The target is a helix-hairpin-helix domain-containing protein from a Nitrospirota bacterium: MLPDRQSAAVPNRSSTRRLDLNRATKQDLDALPGVGPKLAERIMKYRQSMGVFQSLDDLRGVKGIGKKTFERIRPLVTVTPGDKSVDRENNAT

The starting antibody Fv, with heavy (HC) and light (LC) chains each numbered sequentially: VH: QVQLVESGGGVVQPGRSLRLSCAASGFTVSEYAMHWVRQAPGKGLEWVALINGIKDKKYYADSVKGRFTISRDNSKNTVYLQVNTLRAEDTALYYCARIRLGGGGKPGSILDYWGQGTLVTVSS VL: QSVLTQPPSVSAAPGQMVTISCSGSSSIINGLGVSWYQHLPGTAPKLLIYDNNNRPSGIPDRFSGSKSGTSVTLGITGLQTGDEADYYCGTYDLRNRRFVFGGGTKLTVL

Predicted complex (target, then binder):
Amino acid sequence: MLPDRQSAAVPNRSSTRRLDLNRATKQDLDALPGVGPKLAERIMKYRQSMGVFQSLDDLRGVKGIGKKTFERIRPLVTVTPGDKSVDRENNAT
Amino acid sequence: QVQLVESGGGVVQPGRSLRLSCAASGFTVSEYAMHWVRQAPGKGLEWVALINGIKDKKYYADSVKGRFTISRDNSKNTVYLQVNTLRAEDTALYYCARIRLGGGGKPGSILDYWGQGTLVTVSS
Amino acid sequence: QSVLTQPPSVSAAPGQMVTISCSGSSSIINGLGVSWYQHLPGTAPKLLIYDNNNRPSGIPDRFSGSKSGTSVTLGITGLQTGDEADYYCGTYDLRNRRFVFGGGTKLTVL
């Protein structure tokens, strides 16, 4: 297991895969910094209502994921297989 | 008991419109993504549209984009498909379906409950 | 042309087994998991397998799923005349924000 919560918030593109929000189990989410069992369950239920996460910004709608928590987990997660064209289009608006 | 009941199909001329309904019971539609899927005579299943339970984001197949509109009325626990500018190739049995979580809570591409379908016939 | 490719038909005698393949690009097959649907004439489609190889409650264990490379396979053993149906693989294509089905496979039990 790599470093503590503060270190895990730093992007690591070379050695650690980002967690895919659409493949993540509750246990995977629980391991994210600032995400405990209750928040992990809320993320799972939010994903069910969305069908799938369409972009990282969808996390901002989850109760308990505020600005600081979102910024901490954003570098550690992805929507893979990276829907880059769609993500950029949604980001532009 | 989860149940989905479609209605609003019929025989119509090309260029006309219909509103299809999917009345849900046993669950709250706003808690799930809801889908429309159709099957033309002699053809396979074709996905048509989805509406998610949060923010009402809507997605459409290319074949219907700009002509069909999916919507939801939470007070009636009902999903709609407004089918406009109908063409002969829109003739199909239209199903609604619910998505569910996969094993271990993973998202799955899973349409776990389906209605019986409502038939739309576009007669030229 | 479907983004998920299935054989158009398969057949076997009662009691035997068949497999039905579903192939596509890596991004589709290795994306969010493939589900299988049975469509009996005159009924609603029914979920058989989800997330490549999991059976929902109520589906007999003679239905199975597996994945290898860019292909997913539905296996049906102990064939019964009631298994005669169309079978579809399906998955969500996150890149294009749409659900996709294979073209379907008609199973005939001879």

None of this comes from bench measurements; the structures and binding outcomes are all predictions.

## Candidate 1

Here's what HC G53F does to this binder: it sharply lowers predicted affinity. HC G53, in CDR-H2, makes a backbone-to-backbone hydrogen bond with target S49. With phenylalanine there, the Fv can't be placed reliably, probably because such a close approach leaves no room for a ring.

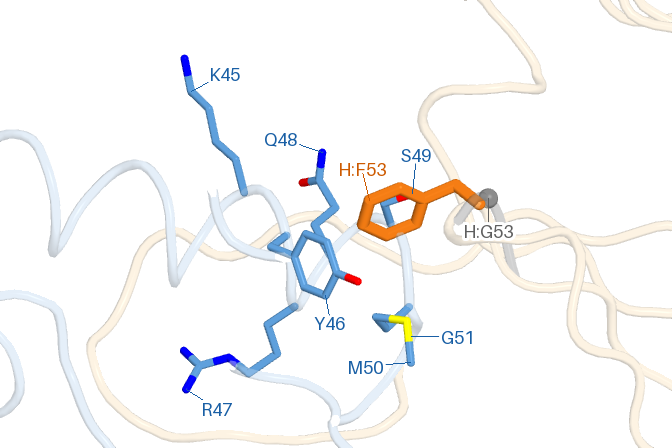
HC G53F overlaid on the earlier pose near target Y46, S49 and M50, with the old residue gray, the new one orange and the target blue. Throughout, dashed lines are the polar contacts of just the one model drawn; the text follows the consensus of the predictions, so the two can differ.

## Candidate 2

Versus the incumbent, still the starting design, HC I99T/LC L32W is predicted to be a much weaker binder. HC I99 has no consistent target contact, while LC L32 rests against target N22. The variant finds no convincing pose. Tryptophan may be too bulky here, though this pair alone can't assign blame.

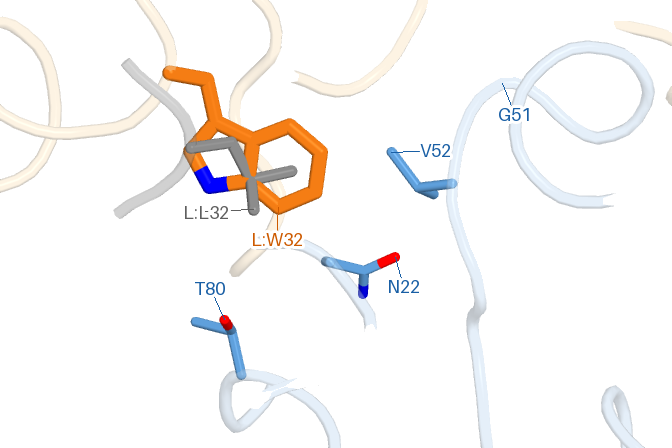
LC L32W with target N22, G51, V52 and T80.

## Candidate 3

Honestly, HC G53V/LC N30A looks like a step backward in predicted binding. Both original residues hydrogen-bond through their backbones, HC G53 to target S49 and LC N30 to target R23. The new pose is uncertain. A branched valine could crowd the first bond, but the alanine may also contribute.

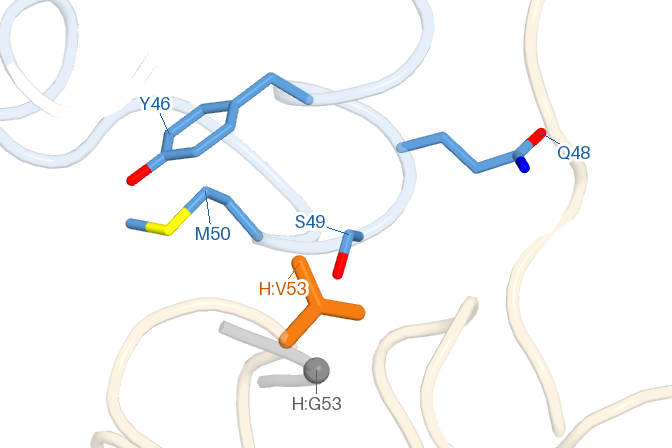
HC G53V overlaid on the earlier pose beside target Q48, S49 and M50.

## Candidate 4

The computed outcome of HC Y59D/LC R97S is no real change in binding. The aspartate loses tyrosine's faint contact with target Q54, while serine keeps a hydrogen bond to Q54 without arginine's packing. HC I54's bond to target S49 and HC P107's packing on target N22 also go. These contacts seem dispensable here, and the incumbent stays.

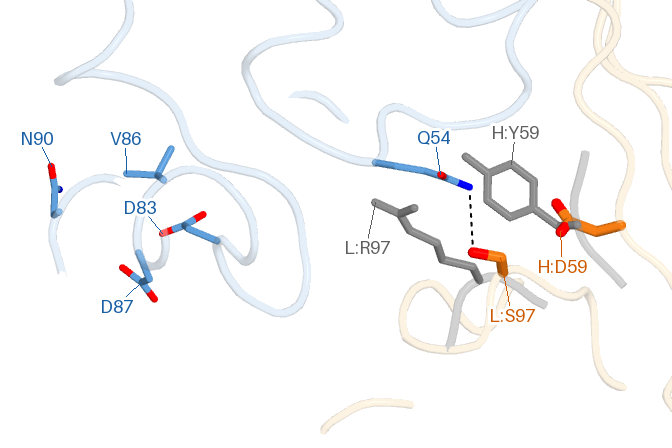
LC R97S and HC Y59D with target Q54, D83 and V86.

## Candidate 5

There is reason to expect that HC A33L makes binding weaker. This CDR-H1 alanine just grazes the target from Q48 through G51, and leucine leaves no dependable pose. It is tempting to read light contact as space to fill, but the gap is probably too shallow.

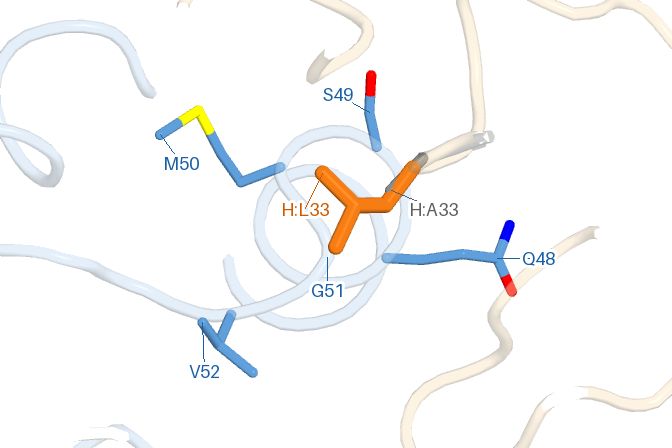
HC A33L overlaid on the earlier pose along target Q48 through V52.

## Candidate 6

Here's what HC S30D/LC L94P does: it leaves predicted affinity about where it was. HC D30 retains the bond to target S49, which makes sense for a contact made through the backbone. In CDR-L3, leucine's packing on target V52 gives way to proline's on target P81, possibly an even trade. Neither change is kept.

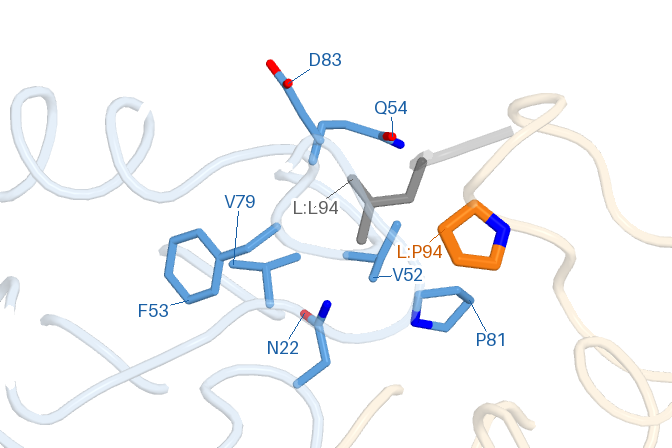
LC L94P with target V52, Q54 and P81.

## Candidate 7

Versus the incumbent, HC G53T/HC P107A is expected to be the weaker binder. Beforehand, the glycine bonds to target S49 and the CDR-H3 proline lies against target N22, R23 and R47. Afterward, the placement is too uncertain to read contacts. Threonine branches like valine, so crowding is plausible, but the two changes aren't separated.

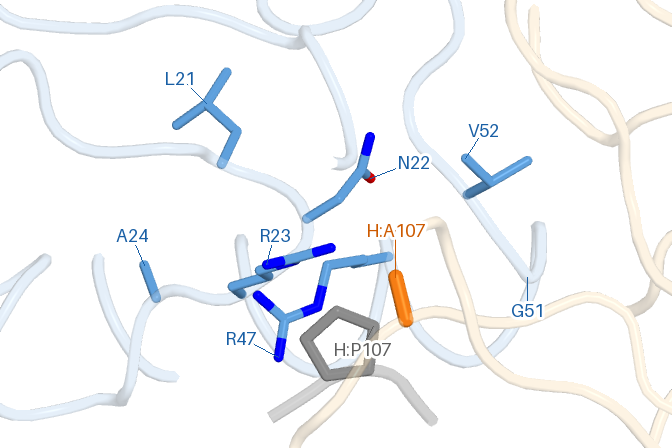
HC P107A with target N22, R23 and R47.

## Candidate 8

Honestly, HC L101V looks like an improvement in modelled binding, and it becomes the incumbent. Leucine packs against target Q48 alone, whereas valine also meets R47 and G51. The shorter side chain may let CDR-H3 settle against the end of the helix. The gain comes despite losing hydrogen bonds from HC I54 to target S49 and LC R97 to target Q54.

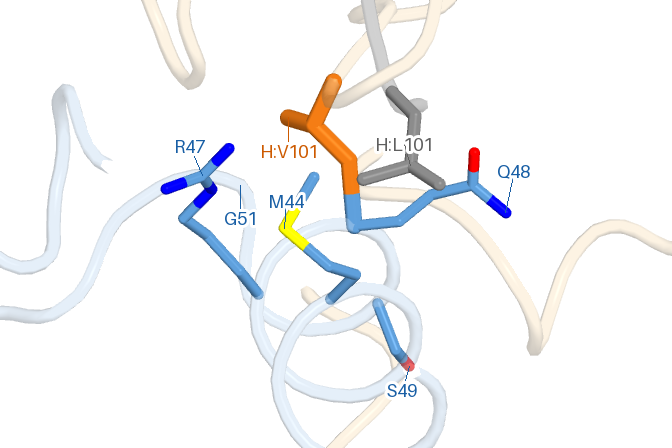
HC L101V with target R47, Q48 and G51.

## Candidate 9

The predicted outcome of HC G53L is a large loss of binding. Glycine's backbone pairing with target S49 gives way to an unresolved pose. As with phenylalanine, no second change clouds the result, which strengthens the inference that this spot has little room for a side chain.

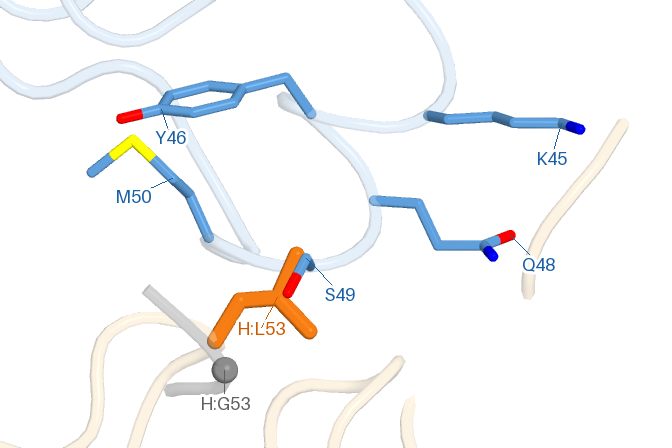
HC G53L overlaid on the earlier pose near target Y46, S49 and M50.

## Candidate 10

There is reason to expect that HC I99T makes binding neither stronger nor weaker. Either residue only brushes target G51, and although LC R97 stops packing on target Q54, that seems to cost little. The change isn't adopted. It does point to LC L32W as the likelier problem in candidate 2, albeit on a slightly different background.

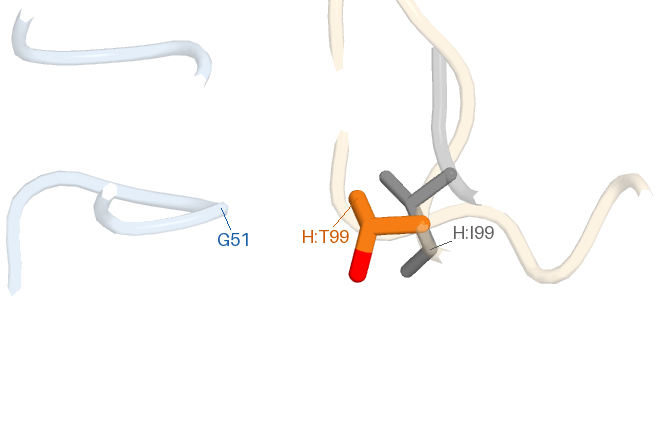
HC I99T beside target G51.

## Candidate 11

Here's what HC Y32S/LC S26D does: it keeps computed affinity roughly unchanged. Tyrosine's packing on target Q48 dwindles to serine's glancing contact with Q48 and S49, and LC position 26 stays out of steady contact. HC V101 also loses target R47 and G51, and LC R97 loses its packing on target Q54. The contacts don't explain why this costs so little. The incumbent holds.

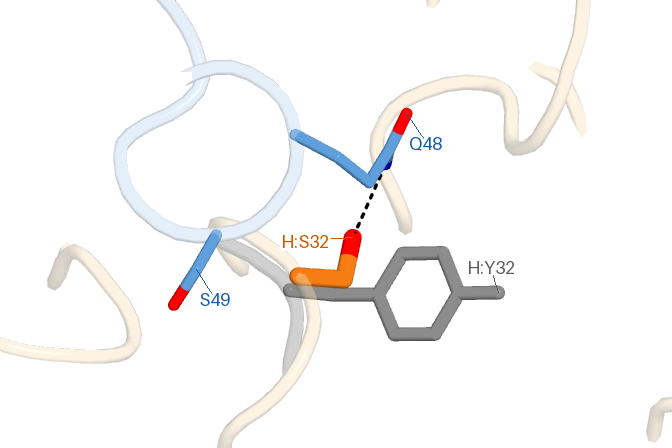
HC Y32S with target Q48 and S49.

## Candidate 12

Versus the incumbent, LC L94S is predicted to bind more weakly. Leucine, which now leans on target Q54, is replaced by a serine that hydrogen-bonds to the backbone of target T80, while LC R95 gains packing on target P81. Since proline was tolerated earlier, nonpolar bulk may matter more here than an added polar contact.

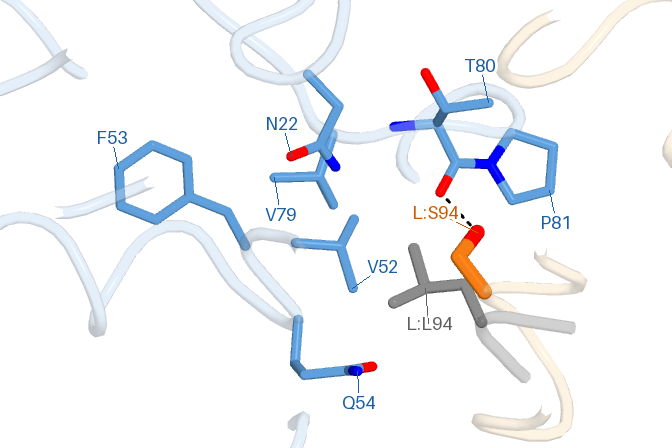
LC L94S with target Q54, T80 and P81.

## Candidate 13

Honestly, HC Y32T/LC G31V looks like a step forward in predicted affinity, and both changes join the incumbent. Threonine hydrogen-bonds to target Q48, where tyrosine only packed. Valine gives up glycine's backbone bond to target R23 for light contact with target D20, R23, V79 and P81.

The backbones of HC R100 and HC G102 also gain bonds to target Q48, and HC I54 regains its bond to target S49, though HC V101 and LC R97 lose some packing. Better pairing of the glutamine's amide may explain the gain, but neither change is tested alone.

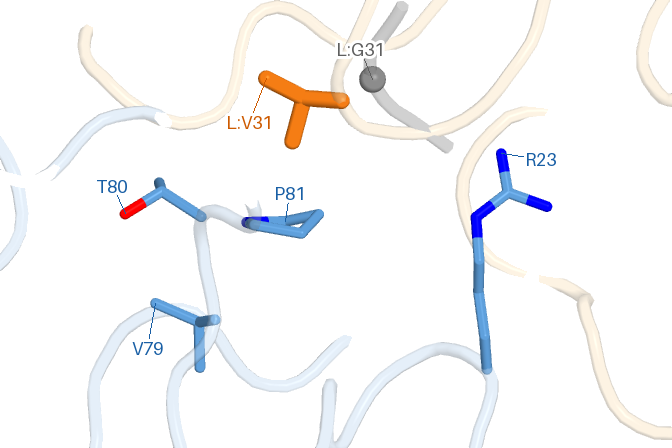
LC G31V with target R23, V79, T80 and P81.

## Candidate 14

The modelled outcome of HC G102K/LC G33P is a severe loss of binding. Lysine preserves the backbone bond to target Q48, and proline loses a marginal contact with target R23. The whole pose shifts, however, breaking the bonds from HC S30 and HC E31 to target S49 and from HC T32 to target Q48. New packing on target R47, M50 and G61 apparently can't compensate. Either glycine may be needed for its loop's shape.

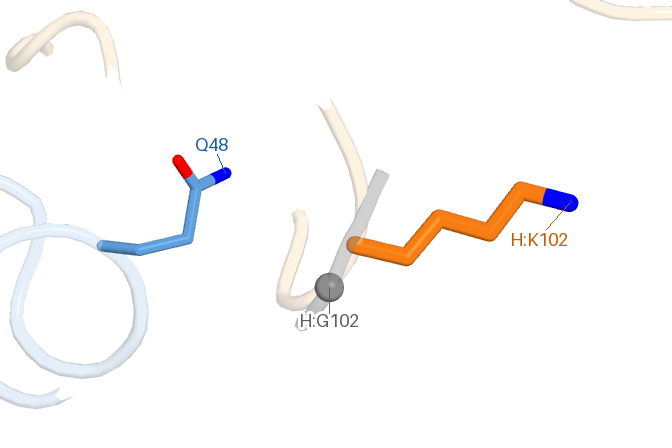
HC G102K beside target Q48, with the old binder overlaid on the new pose.

## Candidate 15

There is reason to expect that HC P107A/LC L32G makes binding stronger, and both changes are kept. The proline by now only skims target R47, Q48 and G51. Alanine packs against target N22 and R47 and makes a backbone-to-backbone bond with N22. LC position 32 gives up packing on target N22 and V52, retaining only a slight touch on R23.

Meanwhile, HC K106 gains a salt bridge to target D20 and packing on N22, LC L94 gains a backbone bond to target Q54, and HC Y59 loses its packing there. Removing proline frees a backbone NH, and removing leucine may make room for CDR-H3, so the two could cooperate. This also makes HC G53T the likelier culprit in candidate 7.

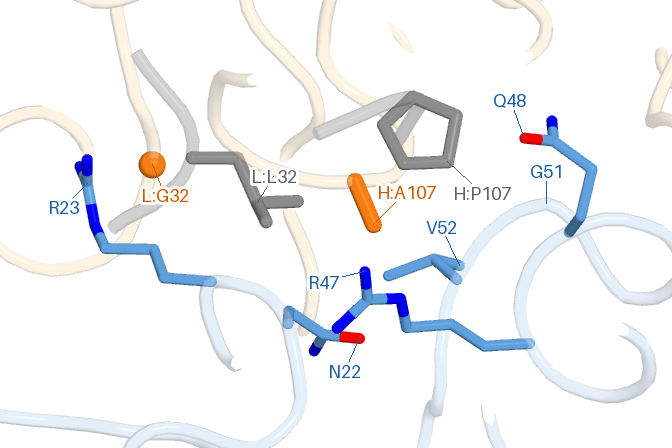
HC P107A and LC L32G with target N22, R23, R47 and V52.

## The final design and its lessons

The best design carries HC Y32T/HC L101V/HC P107A/LC G31V/LC L32G and is predicted to bind far better than the start, with a confidently modelled interface: VH: QVQLVESGGGVVQPGRSLRLSCAASGFTVSETAMHWVRQAPGKGLEWVALINGIKDKKYYADSVKGRFTISRDNSKNTVYLQVNTLRAEDTALYYCARIRVGGGGKAGSILDYWGQGTLVTVSS VL: QSVLTQPPSVSAAPGQMVTISCSGSSSIINVGGVSWYQHLPGTAPKLLIYDNNNRPSGIPDRFSGSKSGTSVTLGITGLQTGDEADYYCGTYDLRNRRFVFGGGTKLTVL

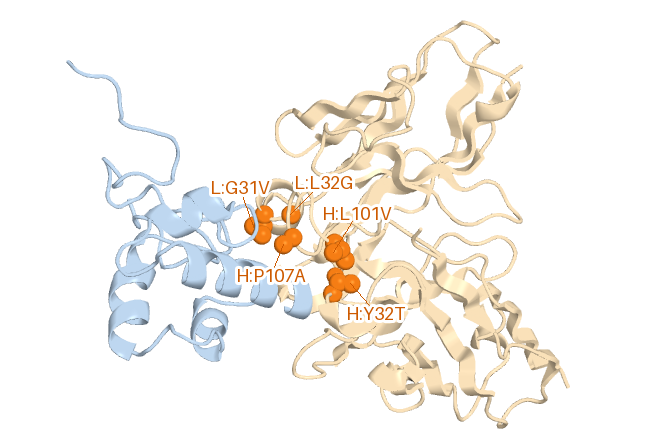
The final complex, with the target pale blue, the binder pale orange and the changed side chains as orange spheres.

The predictions favor loops that bring their backbones close to target Q48 and S49. That means glycine at HC 53, with hydrophobic HC I54 against target Y46 and M50. Around target Q48, they favor a small hydrogen-bonding residue at HC 32 and a compact nonpolar one at HC 101.

Near target N22, they favor alanine at HC 107 together with glycine at LC 32, flanked by salt bridges from HC K106 to target D20 and LC D51 to target R23. Nonpolar side chains suit LC 31, against target T80, and LC 94, against target Q54 and V79.

On this computed evidence, avoid larger residues at HC 53 and HC 33, serine at LC 94, the HC G102K/LC G33P pair, and probably tryptophan at LC 32.